# Substitutions in a helical minibinder against MraZ

MraZ is a bacterial transcriptional regulator associated with the cell division and cell wall gene cluster. The site considered here is largely helical and hydrophobic. Target residues L51, L55, L68 and F72 form a nonpolar surface, adjoined by L36 on a loop and Y43 and Y111 on strands, with the charged D37, K54 and E62 nearby.

Target sequence: MFLGEYRHSIDAKGRLAIPARFRAELEGGLVITRGLDPCLHIYPKAQWEPLAEKLSNLPVSEPAVRALRRNFFTGAFACEMDKQGRVLIPPALRQYAGLDGDVVIAGLNTYIEVWSAVRWEQELPRFEAGASSLAEQLSNLGIVF

Starting binder sequence: SKAVKDHIILMIGKMIYRTLEKIVSLLNKLKAGKDVKKVIKQIQEAAQDAQDSIKLLKRIAAEPN

Predicted structure:
Amino acid sequence: MFLGEYRHSIDAKGRLAIPARFRAELEGGLVITRGLDPCLHIYPKAQWEPLAEKLSNLPVSEPAVRALRRNFFTGAFACEMDKQGRVLIPPALRQYAGLDGDVVIAGLNTYIEVWSAVRWEQELPRFEAGASSLAEQLSNLGIVF
Amino acid sequence: SKAVKDHIILMIGKMIYRTLEKIVSLLNKLKAGKDVKKVIKQIQEAAQDAQDSIKLLKRIAAEPN
């Protein structure tokens, strides 16, 4: 169970401290992947394995299955926390998510998102707007809900 | 499980969205009038990719939880 928002920084070697509240669930191992947004996902092993198994059982003869698996697995890295509760984030993933200095670590219950602080602030207007306020703004542009 | 199924549906949805963004970008190139034959072929390929992704989405959505 990962809840809340935490602010940390990534160091020059790519190490990021995991919030103390999140560490117990990650002690069995974790996987860091590209996120669906321009961020990273961190899965505990228990959450990773069912998702990976489902994807792995899809028929690879289908082009969409190959695209889905390529998108998901080629950016996935098995990691462990060090004794200080830090993870080393691979350079390719740091580049993908734009991680350089200030980061936000967000709990999404079953997994964790890691965002650059700058990119996270670009998302804040979506979180702060209510559903009716967003619907009104889109209606003013001619988009009906 | 339903949580796994829903997550995969979201992943496929994001793939479809990126493909639609690509098609819009190609339509803007077509409006500019450069490399028309090549751009039309790229639109056709992206449309096929979207169709393949929708087929996969339908199958995943139809599976029991």

The 65-residue binder met this site with two helices, helix 1 making most of the contacts. All structures and binding changes described here came from computer prediction, and none was measured. Each mutant was built from, and compared with, the best design so far, called the baseline. Substitutions always refer to the binder.

## Mutant 1: I8W

Binder I8, in helix 1, lay against target L51, K54 and L55. Replacing it with tryptophan raised predicted affinity, and this mutant became the baseline.

W8 kept those contacts, reached target L68 and F72, and hydrogen-bonded to the backbone of L51. The large ring probably filled the hydrophobic surface more fully while supplying a donor that isoleucine lacks. The pose also shifted: binder K14 and R18 gained salt bridges to target E113 and D37, respectively, and binder H7 lost its hydrogen bond to target Y43.

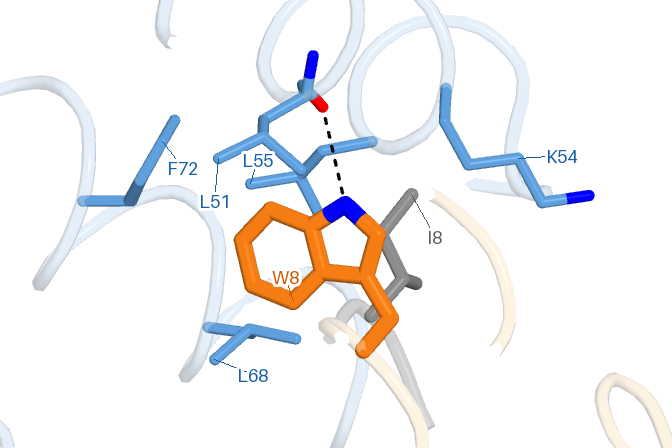
I8W beside target L51, K54, L55, L68 and F72, with the old side chain gray, the new one orange and target residues blue. These views use one predicted model apiece and draw its polar contacts as dashes; some don't hold up in repeat predictions, and the text doesn't count them.

## Mutant 2: H7R, M15A and E63K

In helix 1, H7 touched target Y43, L51 and Y111, and M15 touched target L68. The binder's loop residue E63 formed a salt bridge with target K54. Predicted affinity was far lower, and the baseline was kept.

The model could not place this mutant reliably, so its contacts are unknown. A charge among hydrophobic residues, lost methionine packing and a lysine facing another lysine are all plausible causes.

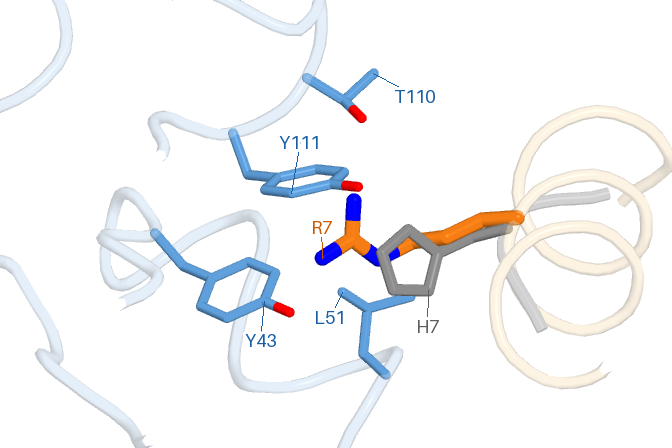
H7R, overlaid on the baseline pose, near target Y43, L51 and Y111.

## Mutant 3: V4L and L56Y

V4, early in helix 1, rested on target P50, L51 and K54, while L56 in helix 2 met target A64 and V65. Enlarging both gave much lower predicted affinity, and neither change was retained.

Again, no dependable pose emerged. One or both positions may have lacked room for a bigger side chain.

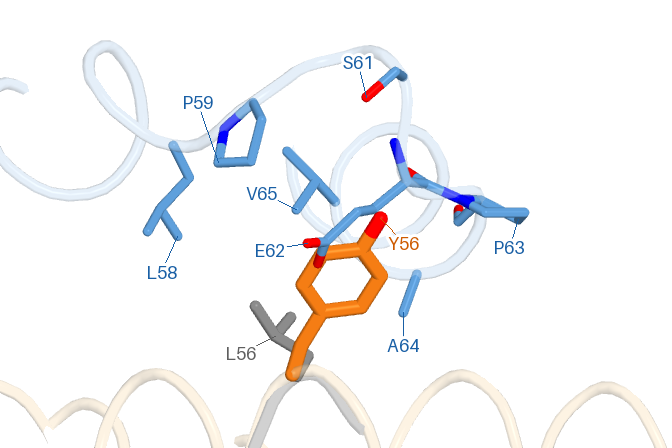
L56Y, superimposed on the baseline pose, near target E62, P63, A64 and V65.

## Mutant 4: G13Q, D52N and S53W

G13 in helix 1 had no stable target contact. In helix 2, D52 touched target P63 and S53 grazed target A64. Predicted affinity was higher, so all three substitutions entered the baseline.

W53 spread across target A64, A67 and L68, although binder I12 lost contact with L68. N52 stayed on P63, and Q13 found no partner. Burial of the tryptophan is the most visible explanation, but glutamine also favors a helix more than glycine does, and the contributions were not separated.

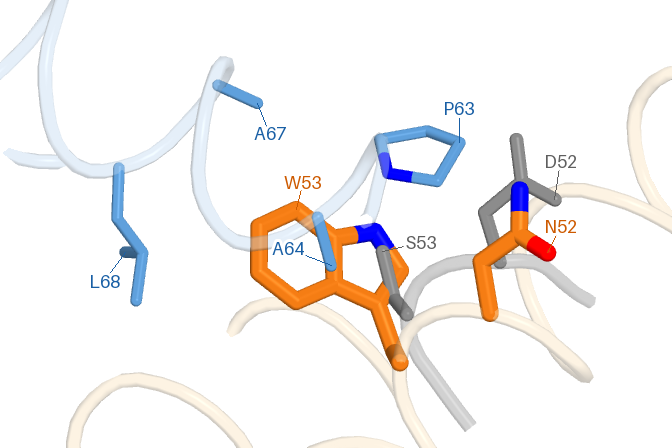
S53W and D52N beside target P63, A64, A67 and L68.

## Mutant 5: R59Y

Binder R59, in helix 2, touched target P59 and formed a salt bridge with target E62. With tyrosine there, predicted affinity was essentially unchanged, and the baseline stood.

Y59 lay against target L58 and P59, while binder K55 took up a salt bridge with E62. This exchange of partners may have offset the loss of arginine.

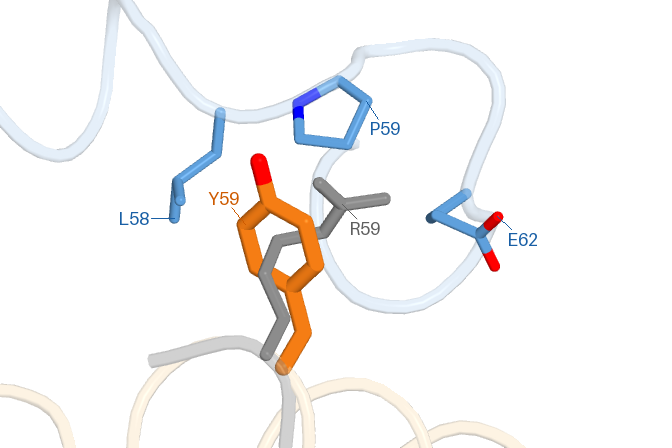
R59Y beside target L58, P59 and E62.

## Mutant 6: Y17S and R59A

Y17 in helix 1 reached a further part of the target, touching G130 and L134 and hydrogen-bonding to the G130 backbone. R59 met target P59 and E62. Shortening both left predicted affinity about level, and the mutant was not adopted.

S17 only brushed L134, A59 had no lasting contact, and binder V24 left target Q137. Binder K55 again paired with E62. Neither large side chain appeared essential.

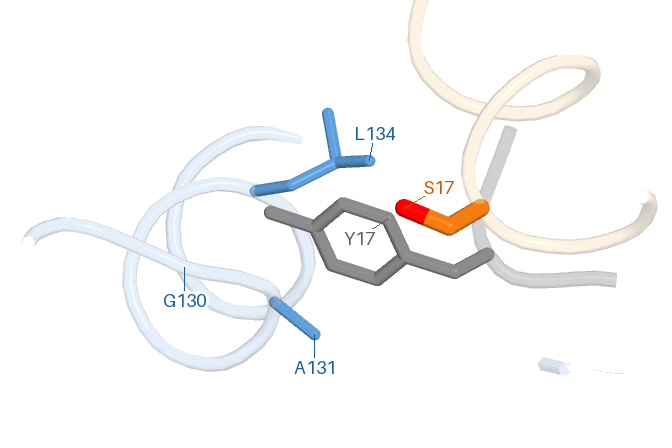
Y17S beside target G130, A131 and L134.

## Mutant 7: L20F, E21I and L27M

Along helix 1, L20 touched target L134, E21 formed a salt bridge with target R126, and L27 touched target L141. The triple mutant had lower predicted affinity and was set aside.

None of the new side chains held a steady contact. Binder Y17 also lost its hold on target G130 and L134, and V24 lost target L138. This stretch of helix seems to have loosened as a whole, though no single substitution can be blamed.

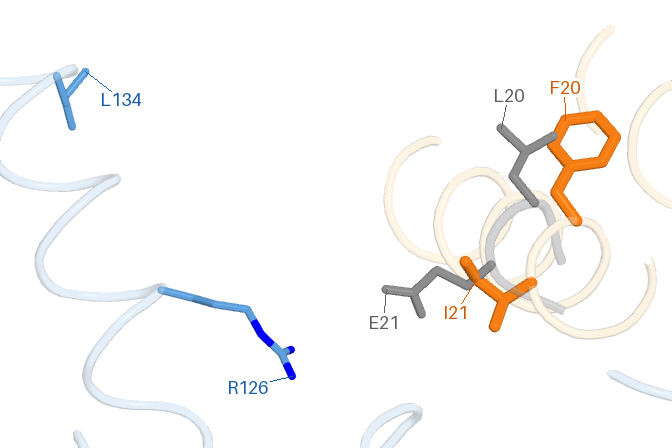
E21I and L20F near target R126 and L134.

## Mutant 8: E21Y, N52L and L56I

Binder E21 paired with target R126, N52 touched target P63, and L56 met target A64 and V65. Predicted affinity fell sharply, leaving the baseline in place.

Y21 gave up the salt bridge for contacts with target G130 and L134 and backbone hydrogen bonds to G130 and A131. L52 remained on P63. I56 touched target E62 and V65 but no longer A64, and binder W53 lost target A67. The lost charge pair or a poorer seating of helix 2 may have outweighed the new hydrogen bonds.

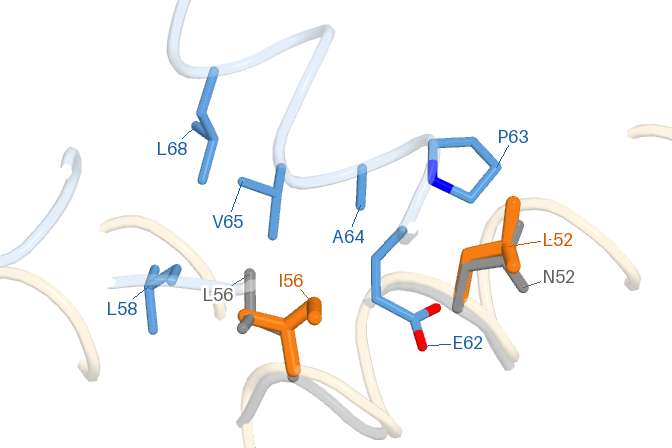
L56I and N52L beside target E62, P63, A64 and V65.

## Mutant 9: H7W

Binder H7 sat among target Y43, L51 and Y111. Tryptophan here lowered predicted affinity, so histidine stayed.

W7 kept Y43 and L51 but exchanged Y111 for F72. Farther along the helix, binder M15 lost target L36 and V24 lost target L138. The larger ring may have fitted only by nudging helix 1 away from its other partners.

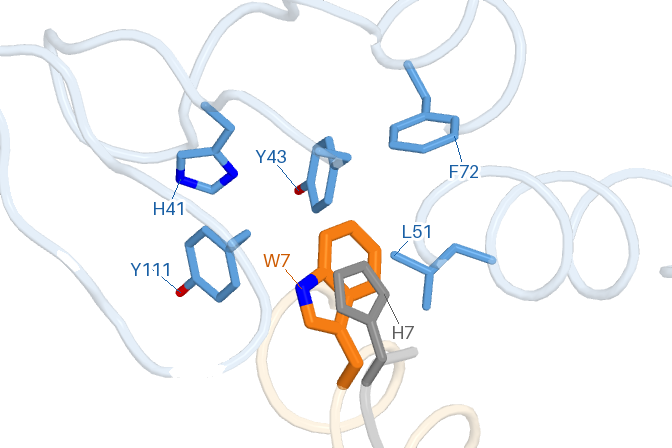
H7W among target Y43, L51, F72 and Y111.

## Mutant 10: W8I, N28Q and W53E

Binder W8 spanned target L51, K54, L55, L68 and F72, N28 in helix 1 touched target L141, and W53 covered target A64, A67 and L68. Predicted affinity was lower, and the baseline was unchanged.

I8 reached only K54 and L55, Q28 had no stable partner, and E53 skimmed A64. Binder M11 gained L68 and F72 and H7 regained its hydrogen bond, while M15 and Y17 lost contacts. Removing both tryptophans probably left too much hydrophobic surface uncovered.

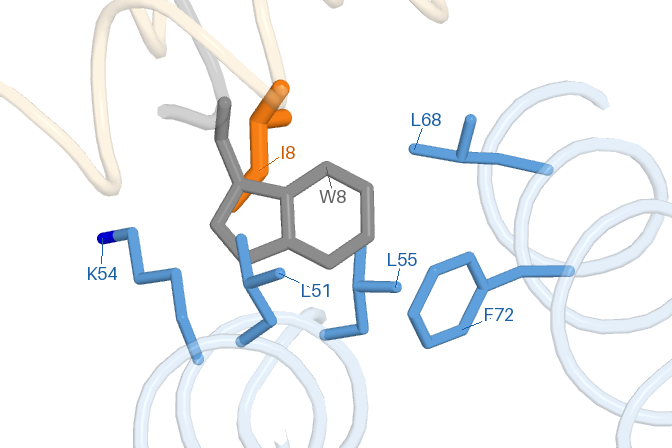
W8I beside target L51, K54, L55, L68 and F72.

## Mutant 11: M11W, K14Y and E63Y

In helix 1, M11 touched target L36 and Y111, and K14 touched L36 while forming salt bridges with target D37 and E113. Binder E63 paired with target K54. These aromatic replacements reduced predicted affinity and were dropped.

W11 contacted target L36, L68 and F72 and hydrogen-bonded to N71. Y14 lay on L36 and bonded to its backbone, and Y63 met target K54 and L58. The new contacts apparently did not repay the loss of the salt bridges and of contacts made by binder M15 and Y17.

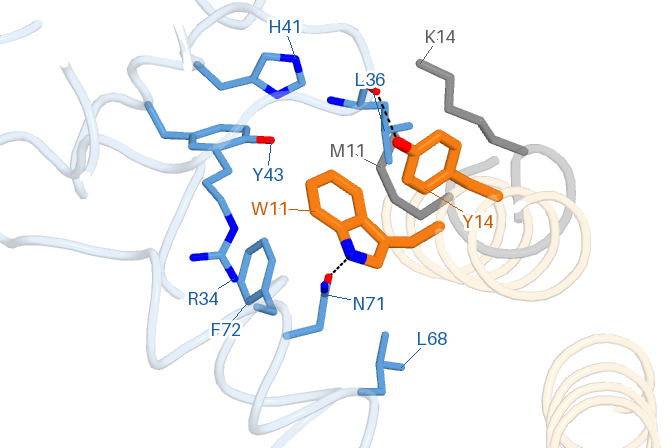
M11W and K14Y near target L36, L68, N71 and F72.

## Mutant 12: R59F

Binder R59, still next to target P59 and paired with E62, was changed to phenylalanine. Predicted affinity hardly moved, and arginine was kept.

Like tyrosine before it, F59 lay against target L58 and P59 while binder K55 paired with E62. The position appeared tolerant, perhaps because a neighbor could supply the charge.

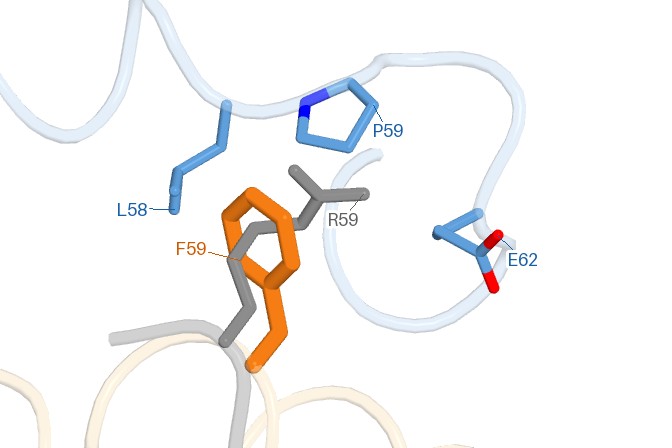
R59F beside target L58, P59 and E62.

## Mutant 13: W8I, Q13N and N28K

Binder W8 occupied the surface from target L51 to F72, Q13 had no steady contact, and N28 touched target L141. Predicted affinity was comparable to that of the baseline, which was retained.

I8 again reached only K54 and L55, N13 stayed unengaged, and K28 touched L141. Binder H7 recovered its hydrogen bond to target Y43, and L10 and M11 gained target L36 and L68, respectively, though M15, L27 and N52 lost contacts. Unlike mutant 10, this one kept W53, which may have made W8 less necessary.

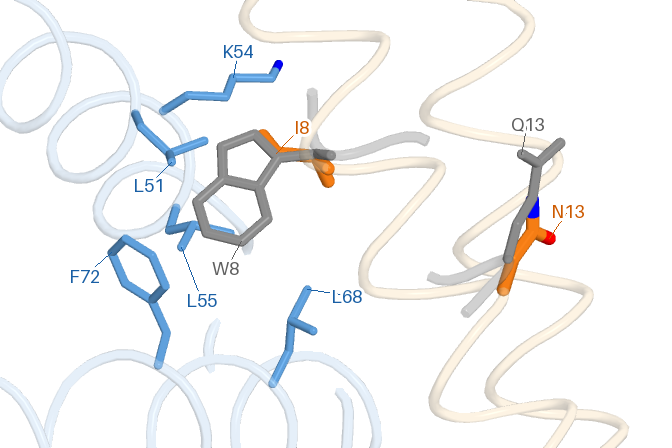
W8I with target L51, K54, L55, L68 and F72.

## Mutant 14: L10A and Q51K

L10 in helix 1 made only glancing contact with target Y111, and Q51 in helix 2 had no stable partner. The pair gave higher predicted affinity and became the new baseline.

Neither A10 nor K51 held a steady contact with the target, so the contacts do not explain the gain. An indirect effect on the binder's helices is possible.

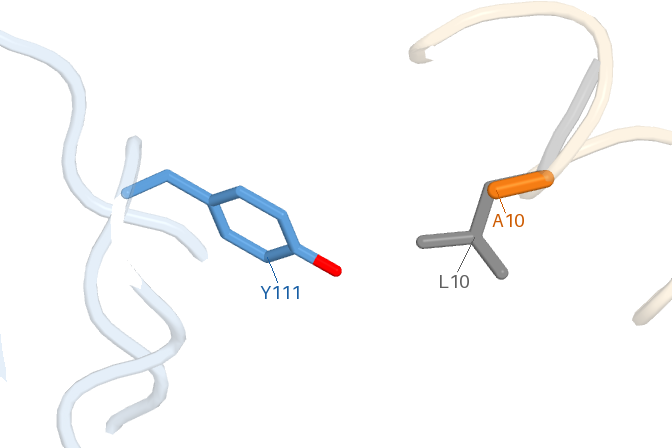
L10A near target Y111.

## Mutant 15: W8I, Y17F and W53E

Binder W8 and W53 both met target L68 and its hydrophobic neighbors, while Y17 now touched target A131 and L134. Predicted affinity declined, and the mutant was discarded.

I8 retained target L51, K54 and L55, F17 kept only L134, and E53 scarcely reached A64. Binder M11 and M15 moved onto L68 but gave up other contacts. As in mutant 10, the likely cost was losing both tryptophans, with a carboxylate left facing a nonpolar patch.

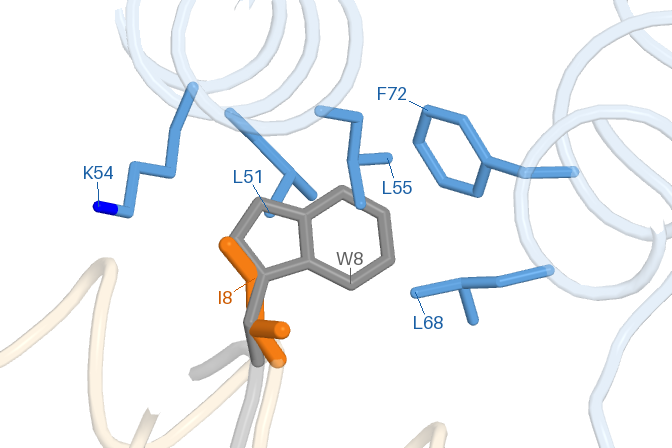
W8I shown with target L51, K54, L55, L68 and F72.

## Mutant 16: H7M and R59V

Binder H7 contacted target Y43, L51 and Y111, and R59 contacted target P59 and E62. Predicted affinity was far lower, so the baseline held.

M7 lost Y43 and V59 had no lasting contact, although binder K55 paired with E62. Along helix 1, M11, M15 and Y17 lost target Y111, L36 and L134, respectively. Since position 59 had tolerated other changes, H7M is the stronger suspect, but valine's low helix propensity could also have contributed.

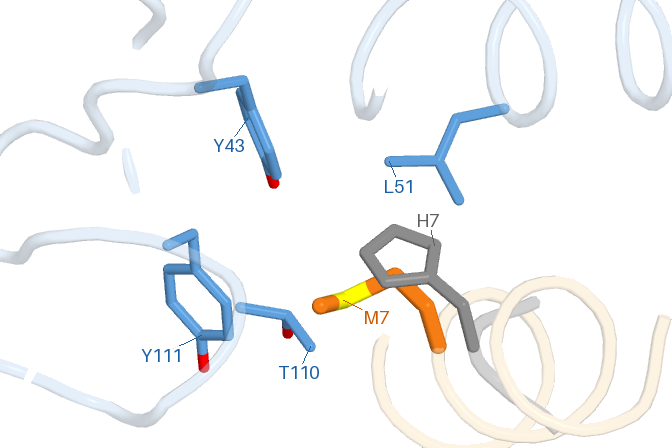
H7M among target Y43, L51 and Y111.

## Mutant 17: M11E, N52V and E63Y

Binder M11 touched target L36 and Y111, N52 touched target P63, and E63 paired with target K54. A large drop in predicted affinity ruled this mutant out.

E11 kept only L36, V52 met target P63 and A64, and Y63 lay against K54 and L58 without a salt bridge. Binder K55 gained one with target E62. Placing a charge in hydrophobic surroundings at position 11 was probably costly, though the other substitutions may share the blame.

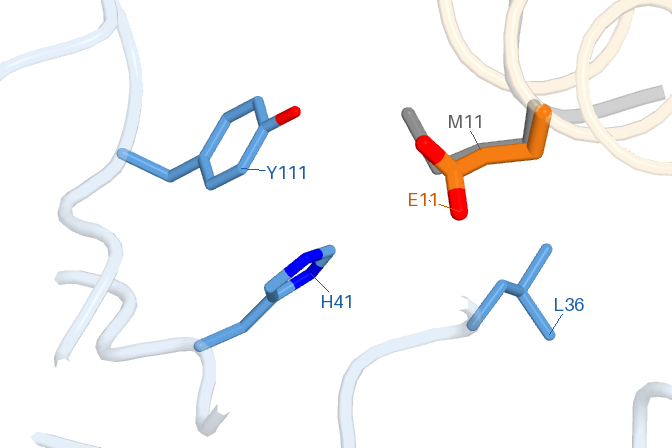
M11E near target L36, H41 and Y111.

## Mutant 18: R18L and A47S

R18 in helix 1 was by now only loosely in touch with target D37, and A47 in helix 2 had no steady contact. Predicted affinity stayed about the same, as did the baseline.

L18 settled against target L36, and S47 remained unengaged. Trading a marginal polar contact for a modest hydrophobic one seemed to make little difference.

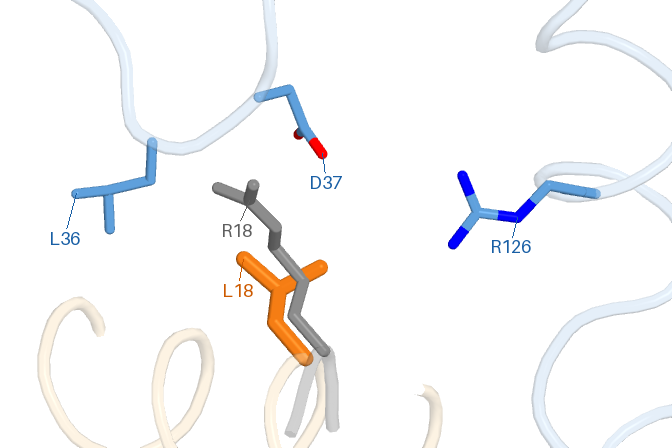
R18L near target L36, D37 and R126.

## Mutant 19: K55Y

Binder K55, in helix 2, just reached target E62. Tyrosine brought no appreciable change in predicted affinity and was not carried forward.

Y55 rested against E62. With binder R59 available to pair with that glutamate, the lysine was probably dispensable, and the ring added little.

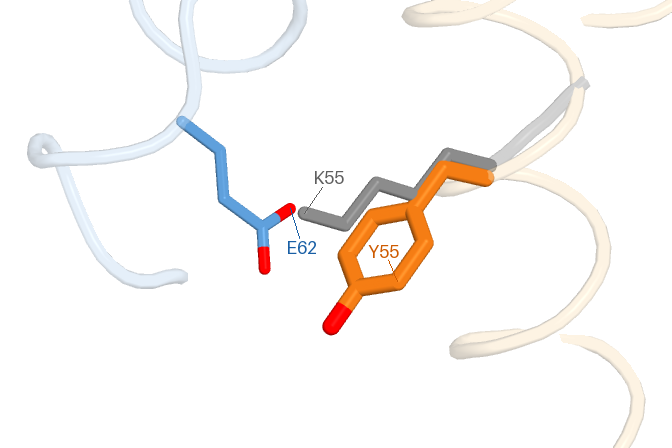
K55Y beside target E62.

## The resulting design

The best design overall was mutant 14, carrying I8W, L10A, G13Q, Q51K, D52N and S53W. Its predicted affinity was far higher than that of the starting binder, and its interface was modelled with confidence.

Final binder sequence: SKAVKDHWIAMIQKMIYRTLEKIVSLLNKLKAGKDVKKVIKQIQEAAQDAKNWIKLLKRIAAEPN

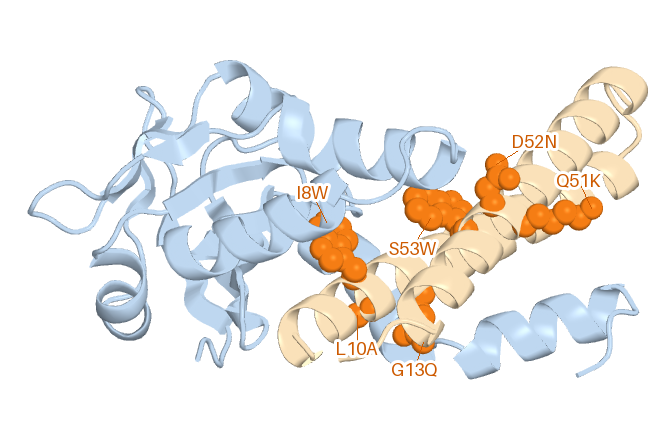
The final complex, with the target pale blue, the binder pale orange and side chains that differ from the start as orange spheres.

## What MraZ wants from a binder

The predictions favor large hydrophobic side chains around target L68: binder W8 across target L51, L55 and F72, and W53 over target A64 and A67. W8 helped as a single substitution, but could later be replaced in a mutant that kept W53. Both mutants lacking the two tryptophans had lower predicted affinity.

Around this core, the predictions favor histidine at binder position 7, against target Y43, L51 and Y111, and methionine at 11, near target L36. Binder V4 and L56, and the stretch of L20, V24 and L27 along target L134, L138 and L141, are best kept aliphatic and at their present size. Charge pairs from binder K14, E21 and E63 to target D37, R126 and K54, respectively, also appear worth keeping. Apart from H7, the evidence for these preferences came from combined substitutions or from contacts alone.

Binder positions 17, 18, 55 and 59 look more permissive. The changes to avoid, on these predictions, are extra bulk at position 7, acidic residues at 11 or 53, and aromatic rings that gain contacts at the expense of the salt bridges at 14, 21 or 63.